A binder for this site on ZapA, a cell division protein from Thermotogota, has a mixed surface to deal with. The target's helices expose greasy side chains among acids and asparagines, so a partner has to cover the hydrocarbon without leaving nearby polar groups stranded. All structures and outcomes here come from a structure prediction model, and none has been measured in the lab.

The target: MKRPVVLKLGEREYKFITNEPQSIVDRVFNEIIQEFGILEKEVEKVGMDNVLVAMLVNMTTDFIKAQNELQRLKEKYNEVLKDHYKGRGRIAKD

The starting minibinder, 72 residues long: MSILELFEEAAEEIKGASKEEAKEIYEEFKALFENMLEEALEGDDDEESEEELQQALQGMGRLKRAYKKKLN

The binder meets the site with its second and third helices. Each design adds mutations to the baseline, meaning the best binder so far.

## Design 1: L41Y and L57E

Binder L41, on helix 2, rests against target K45 and V46, while L57, on helix 3, meets target E42, V46 and N50. With tyrosine and glutamate in their places, the design ranks far lower and has no reliable pose. Burying a charge near the target's acidic E42 is a likely cost, though the tyrosine may contribute.

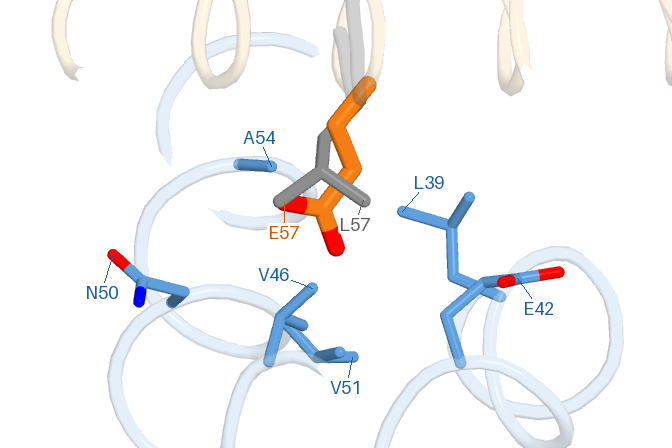
L57E overlaid on the baseline pose, with the old side chain gray, the new one orange, and target residues including E42, V46 and N50 blue. Only one of the repeated predictions is pictured each time, with dashes for its possible hydrogen bonds; only those that persist from model to model count as bonds in the text.

## Design 2: Q54L and G61A

On helix 3, Q54 hydrogen-bonds to target N50, and G61 only grazes target I38, L39 and N58. The modelled interaction gets weaker, and the binder's placement becomes uncertain. Leucine cannot make glutamine's side-chain hydrogen bonds, which may explain the loss; the alanine's effect cannot be separated out.

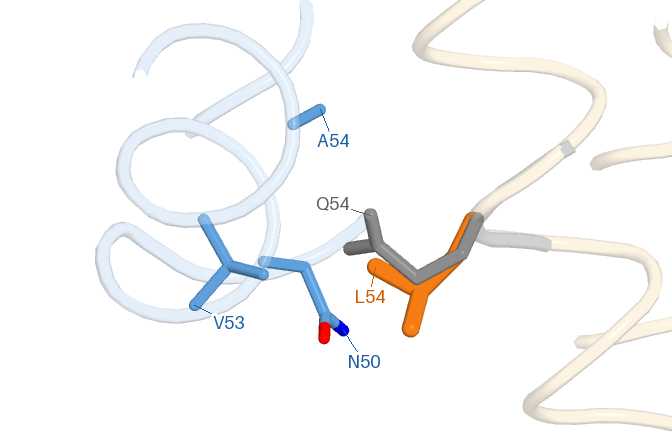
Q54L beside target N50, V53 and A54.

## Design 3: G61I and R62M

Next to the tiny G61, binder R62 hydrogen-bonds to target N58 and forms a salt bridge with target D62. Making both positions hydrophobic gives what is expected to be a weaker binder, with no dependable pose. Methionine gives up the charge pairing, and isoleucine may crowd the glycine's spot.

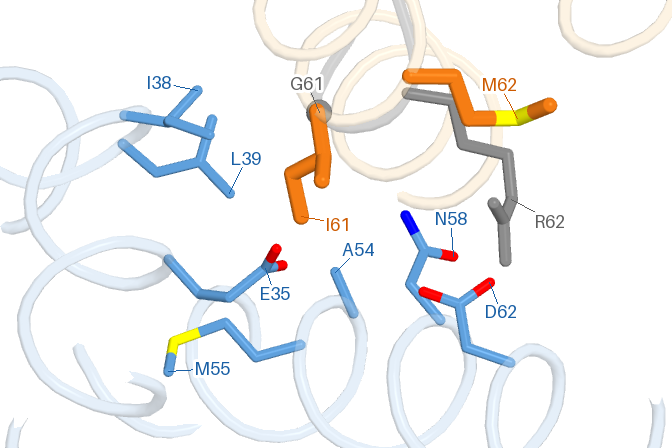
G61I and R62M among target residues including I38, L39, N58 and D62.

## Design 4: L37V and R62Y

L37, on helix 2, leans on target V46, and R62 engages target N58, T61 and D62. This pair ranks far below the baseline. The model cannot settle on a complex, but valine plausibly falls short of the leucine's reach, and tyrosine offers the aspartate no positive charge.

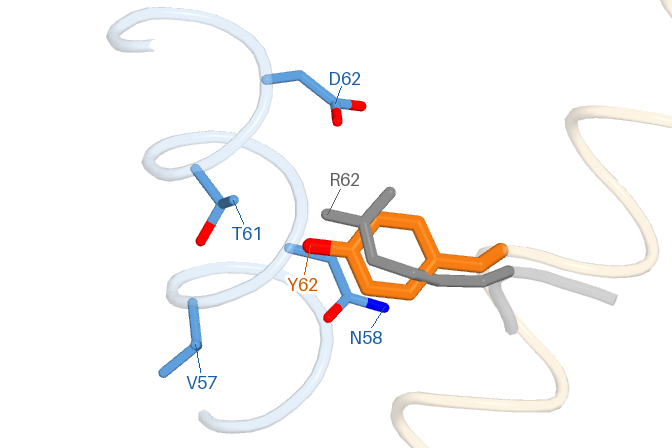
R62Y with target V57, N58, T61 and D62.

## Design 5: L57D and R62H

Aspartate replaces the leucine lying over target E42, V46 and N50, and histidine replaces the arginine paired with target D62. The modelled interface deteriorates sharply, leaving no trustworthy pose. An acid probably suits this sheltered spot poorly, while histidine is shorter than arginine and mostly neutral.

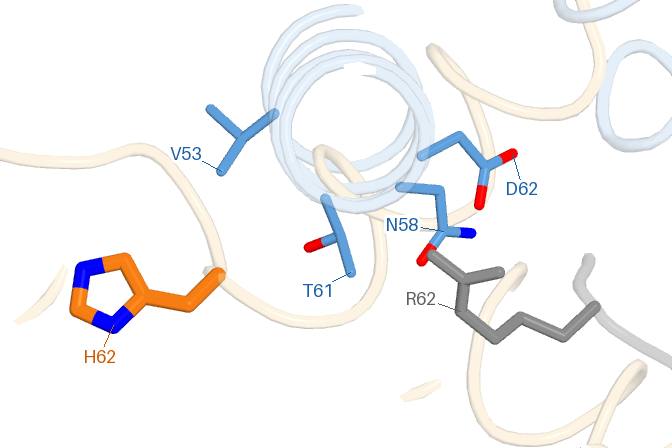
R62H overlaid on the baseline pose, near target N58, T61 and D62.

## Design 6: F33L and Q58R

F33, on helix 2, lays its ring against target E42. Q58, on helix 3, touches target A54 and V57, and its backbone hydrogen-bonds to target N58. The design ranks lower, and its docking is unclear. Losing the flat ring could matter, as could putting a long, charged side chain against two small nonpolar ones.

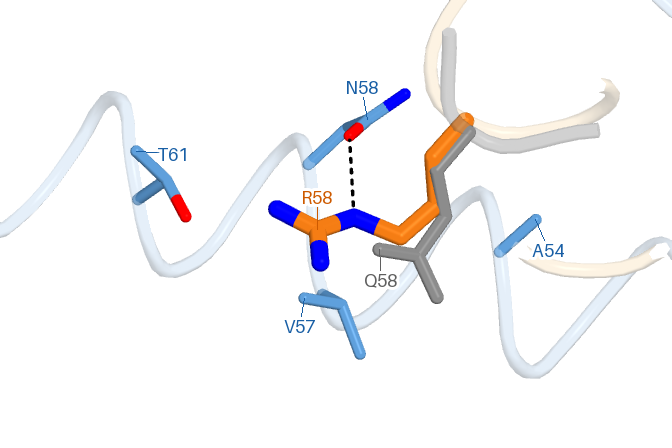
Q58R facing target A54, V57, N58 and T61.

## Design 7: F33Y and A40I

Both mutations sit on helix 2, where F33 contacts target E42 and A40 has no consistent target partner. The modelled interaction gets stronger, and both pass into the new baseline.

Y33 keeps the ring against target E42 and adds a hydrogen bond to it. That is the likelier source of the gain, since tyrosine can serve both the glutamate's carbon stem and its charged tip. I40 still makes no lasting contact, though an indirect effect is possible.

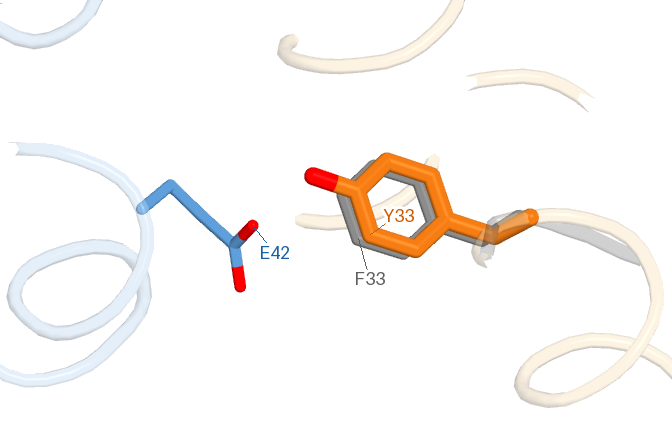
F33Y next to target E42.

## Design 8: Q54L and R62Y

Q54 hydrogen-bonds to target N50, while R62 pairs with target N58 and D62 despite the like charge of target K65 nearby. The result is expected to be a much weaker binder. No clear pose emerges, perhaps because two polar attachments on helix 3 disappear together.

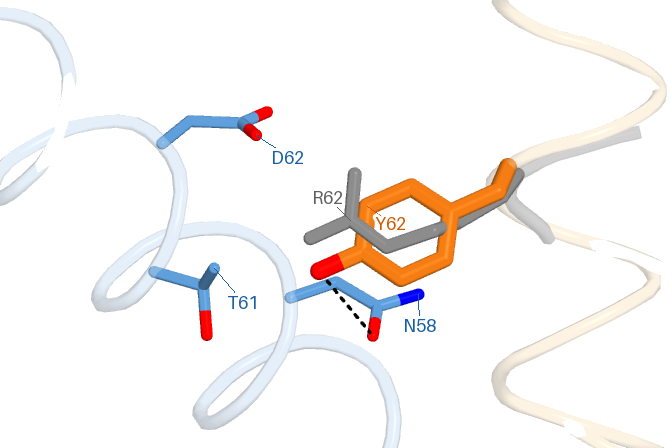
R62Y alongside target N58, T61 and D62.

## Design 9: Q58H and K64W

Q58 lies across target A54, V57 and N58. Further along helix 3, K64 rests on target I38 and hydrogen-bonds to its backbone. With rings at both positions, the modelled interaction gets much weaker. There is no firm pose to inspect, but rigid rings may fit less well than the flexible chains they replace.

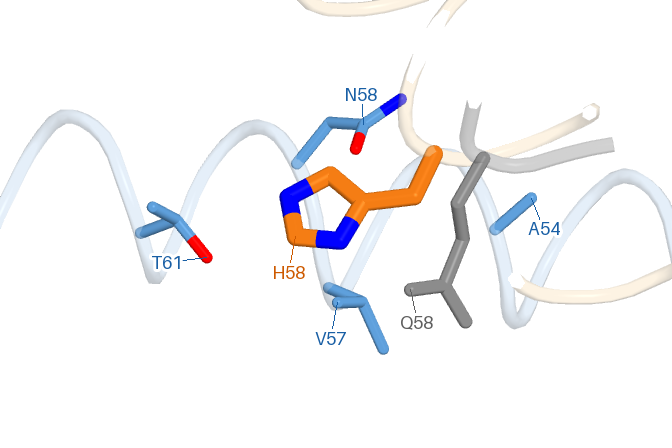
Q58H with target A54, V57, N58 and T61.

## Design 10: Y33I and G61P

Y33 holds target E42, and G61 brushes target I38, L39 and N58. The design falls far down the ranking and cannot be placed with confidence. Proline probably disrupts helix 3, because it lacks the backbone NH that a helix relies on. Isoleucine also removes both ring and hydroxyl.

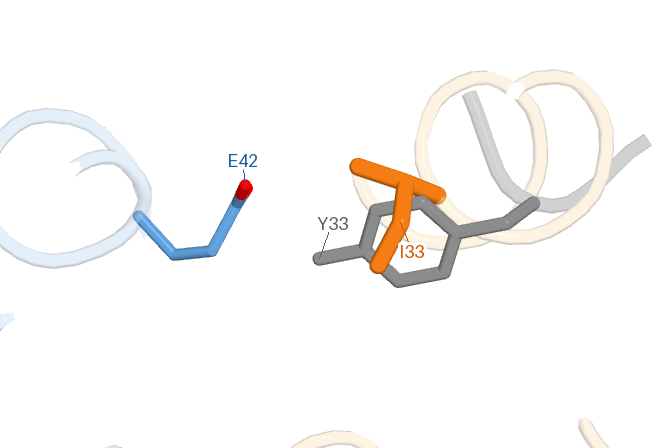
Y33I overlaid on the baseline pose beside target E42.

## Design 11: G61P and K64L

Both positions face target I38, G61 lightly and K64 through packing and a hydrogen bond. The modelled interface deteriorates badly, with no convincing arrangement of the chains. A distorted helix is again a reasonable suspect, and leucine has no counterpart to lysine's hydrogen-bonding amine.

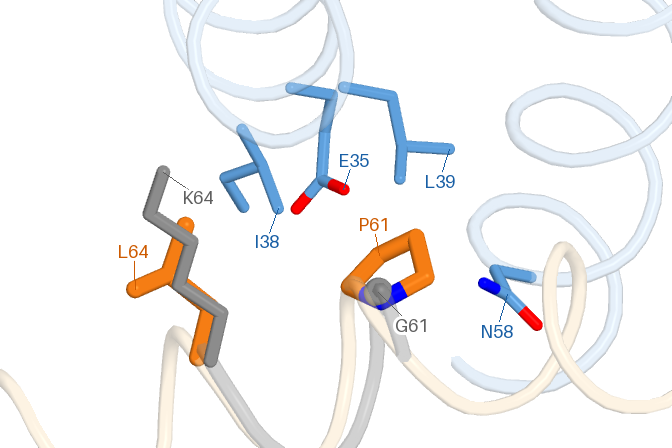
G61P and K64L overlaid on the baseline pose, with target E35, I38, L39 and N58.

## Design 12: Y33F and R62Y

Y33, bonded to target E42, returns to phenylalanine, and R62, the partner of target N58 and D62, becomes tyrosine. The design ranks lower. F33 still touches target E42 and Y62 touches target N58, but their hydrogen bonds and the salt bridge are gone. Packing alone seems a poor substitute, though the two costs cannot be told apart.

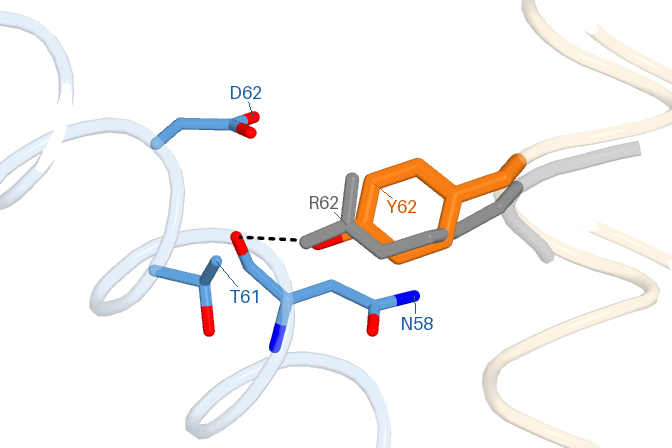
R62Y near target N58, T61 and D62.

## Design 13: E50Q and M60F

Neither E50 nor M60, both on helix 3, makes regular contact with the target. After these mutations the modelled interface improves greatly, and the design becomes the baseline.

Q50 just reaches target N50, and F60 skims target L39 and E42. Elsewhere, binder L37 gains contact with target K45, while Q54 loses a hydrogen bond to target N50 but keeps the one to its backbone. These small shifts do not explain so large a gain. Removing a negative charge near an acidic surface might help, or the ring might steady the binder's helices.

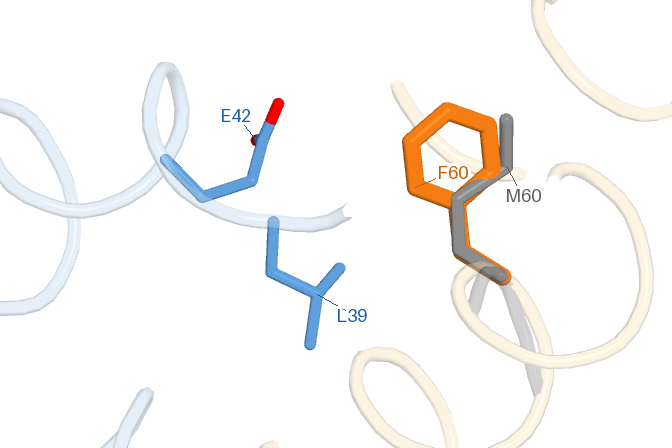
M60F with target L39 and E42.

## Design 14: Q54T and R62N

Q54 now hydrogen-bonds to the target backbone at N50 and A54, and R62 still engages target N58 and D62. Shorter polar residues here make the modelled interaction far weaker, and the pose is unresolved. Polarity is apparently not enough: reach probably matters, along with the arginine's charge.

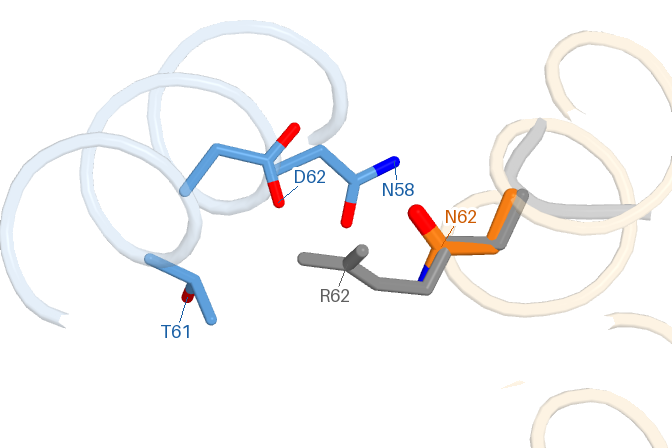
R62N opposite target N58, T61 and D62.

## Design 15: Y33R and L57N

Y33 and L57 both contact target E42, and the leucine also covers target V46, N50 and A54. This version is expected to be a far weaker binder, and the model finds no secure placement. Arginine could in principle pair with the glutamate, but the ring is lost, and polar asparagine likely undermines the greasy center of the interface.

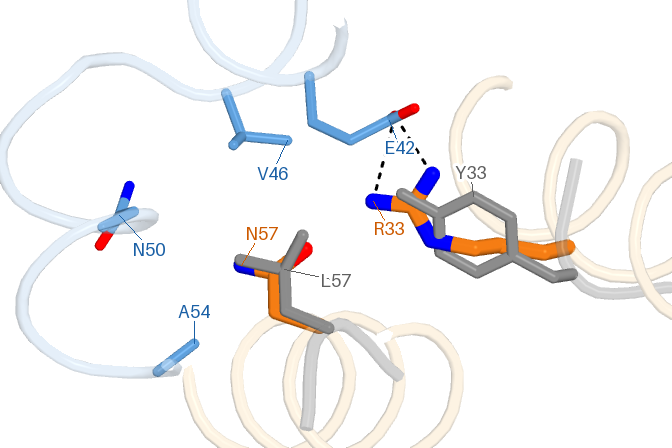
L57N and Y33R with target E42, V46, N50 and A54.

## Design 16: E51I and G61A

On helix 3, E51 has no persistent target contact, and G61 sits just within reach of target I38, L39 and N58. The design ranks higher, so both mutations join the baseline.

A61 now nestles against target L39, as does binder L57, although R62 gives up a hydrogen bond to target N58. Alanine's methyl plausibly fills a small gap, and alanine favors a helix more than glycine does. I51 makes no steady contact but removes another negative charge, so either mutation may contribute.

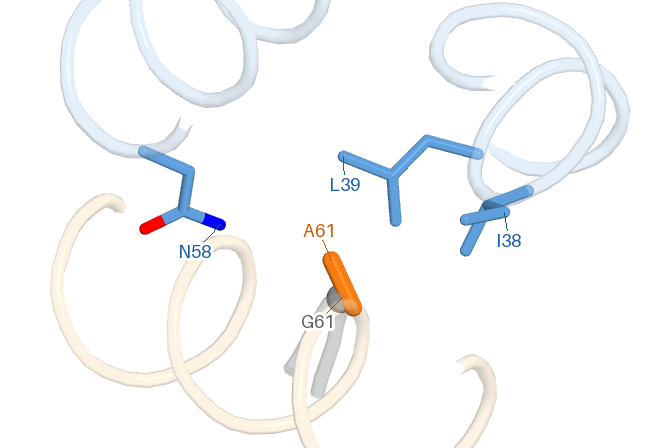
G61A among target I38, L39 and N58.

## Design 17: R62T and R65Y

These helix 3 arginines form salt bridges, R62 with target D62 and R65 with target E35. Replacing them makes the modelled interaction much weaker. T62 scarcely reaches target N58, and Y65 keeps only the arginine's packing against target I38. Losing both charge pairs is the likely cause.

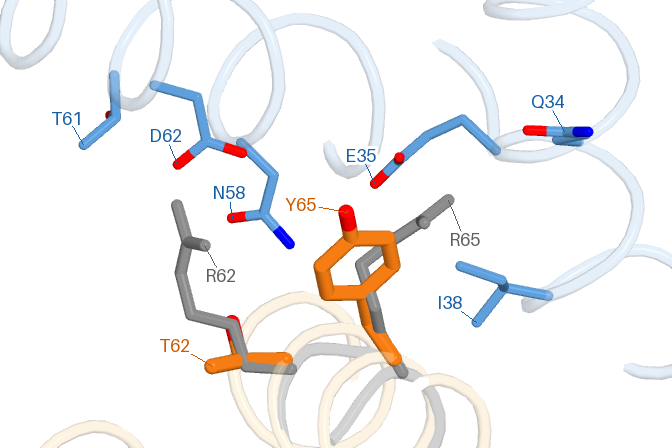
R65Y and R62T with target residues including E35, I38, N58 and D62.

## Design 18: Q54I and R65N

Q54 bonds to the target backbone at N50 and A54, and R65 pairs with target E35 while lying against target I38. The modelled interface deteriorates, and the baseline stays.

I54 packs against target N50 and V53 without hydrogen bonds, and N65 trades the salt bridge for a hydrogen bond to target E35. Binder Q50 and Q58 gain hydrogen bonds to target N50 and N58 respectively, and binder K68 reaches target I38, but these apparently do not make up for the losses.

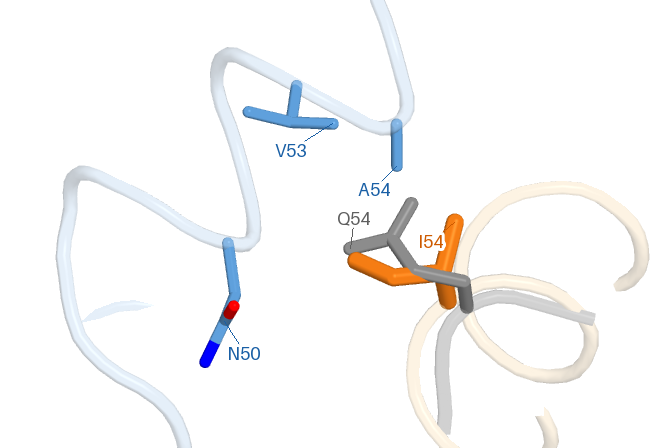
Q54I against target N50, V53 and A54.

## What the predictions favor

The best overall is design 16, which carries F33Y, A40I, E50Q, E51I, M60F and G61A. It ranks far higher than the start, and its interface is predicted with confidence.

Its sequence: MSILELFEEAAEEIKGASKEEAKEIYEEFKALYENMLEEILEGDDDEESQIELQQALQGFARLKRAYKKKLN

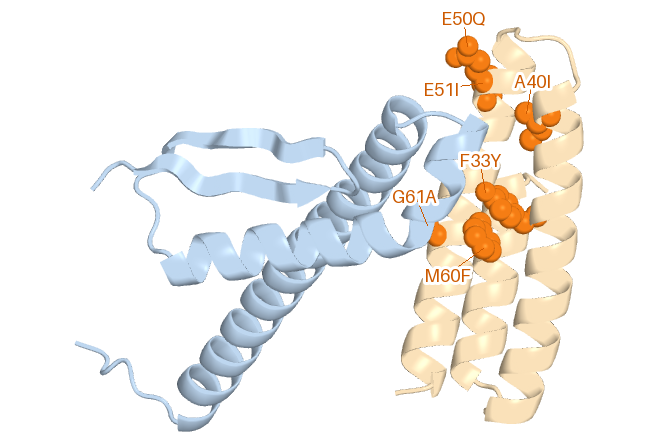
The final complex, with the target pale blue, the binder pale orange and side chains that differ from the start as orange spheres.

Because mutations come in pairs, preferences at single positions are inferences. The predictions favor a hydrophobic center, with binder leucines 37, 41, 53 and 57 gathered around target V46. Beside it, they favor tyrosine at 33 for target E42 and a small alanine at 61 for target L39. Q50 with F60 brings the largest gain, despite only light contact.

Around that center, long polar side chains fare best: binder Q54 for the target backbone, Q58 across target A54, V57 and N58, K64 at target I38, and arginines at 62 and 65 for target D62 and E35. The predictions argue against acidic or polar residues at binder position 57, proline or a bulky side chain at 61, losing the ring at 33, and exchanging those long polar residues for shorter, greasier or aromatic ones.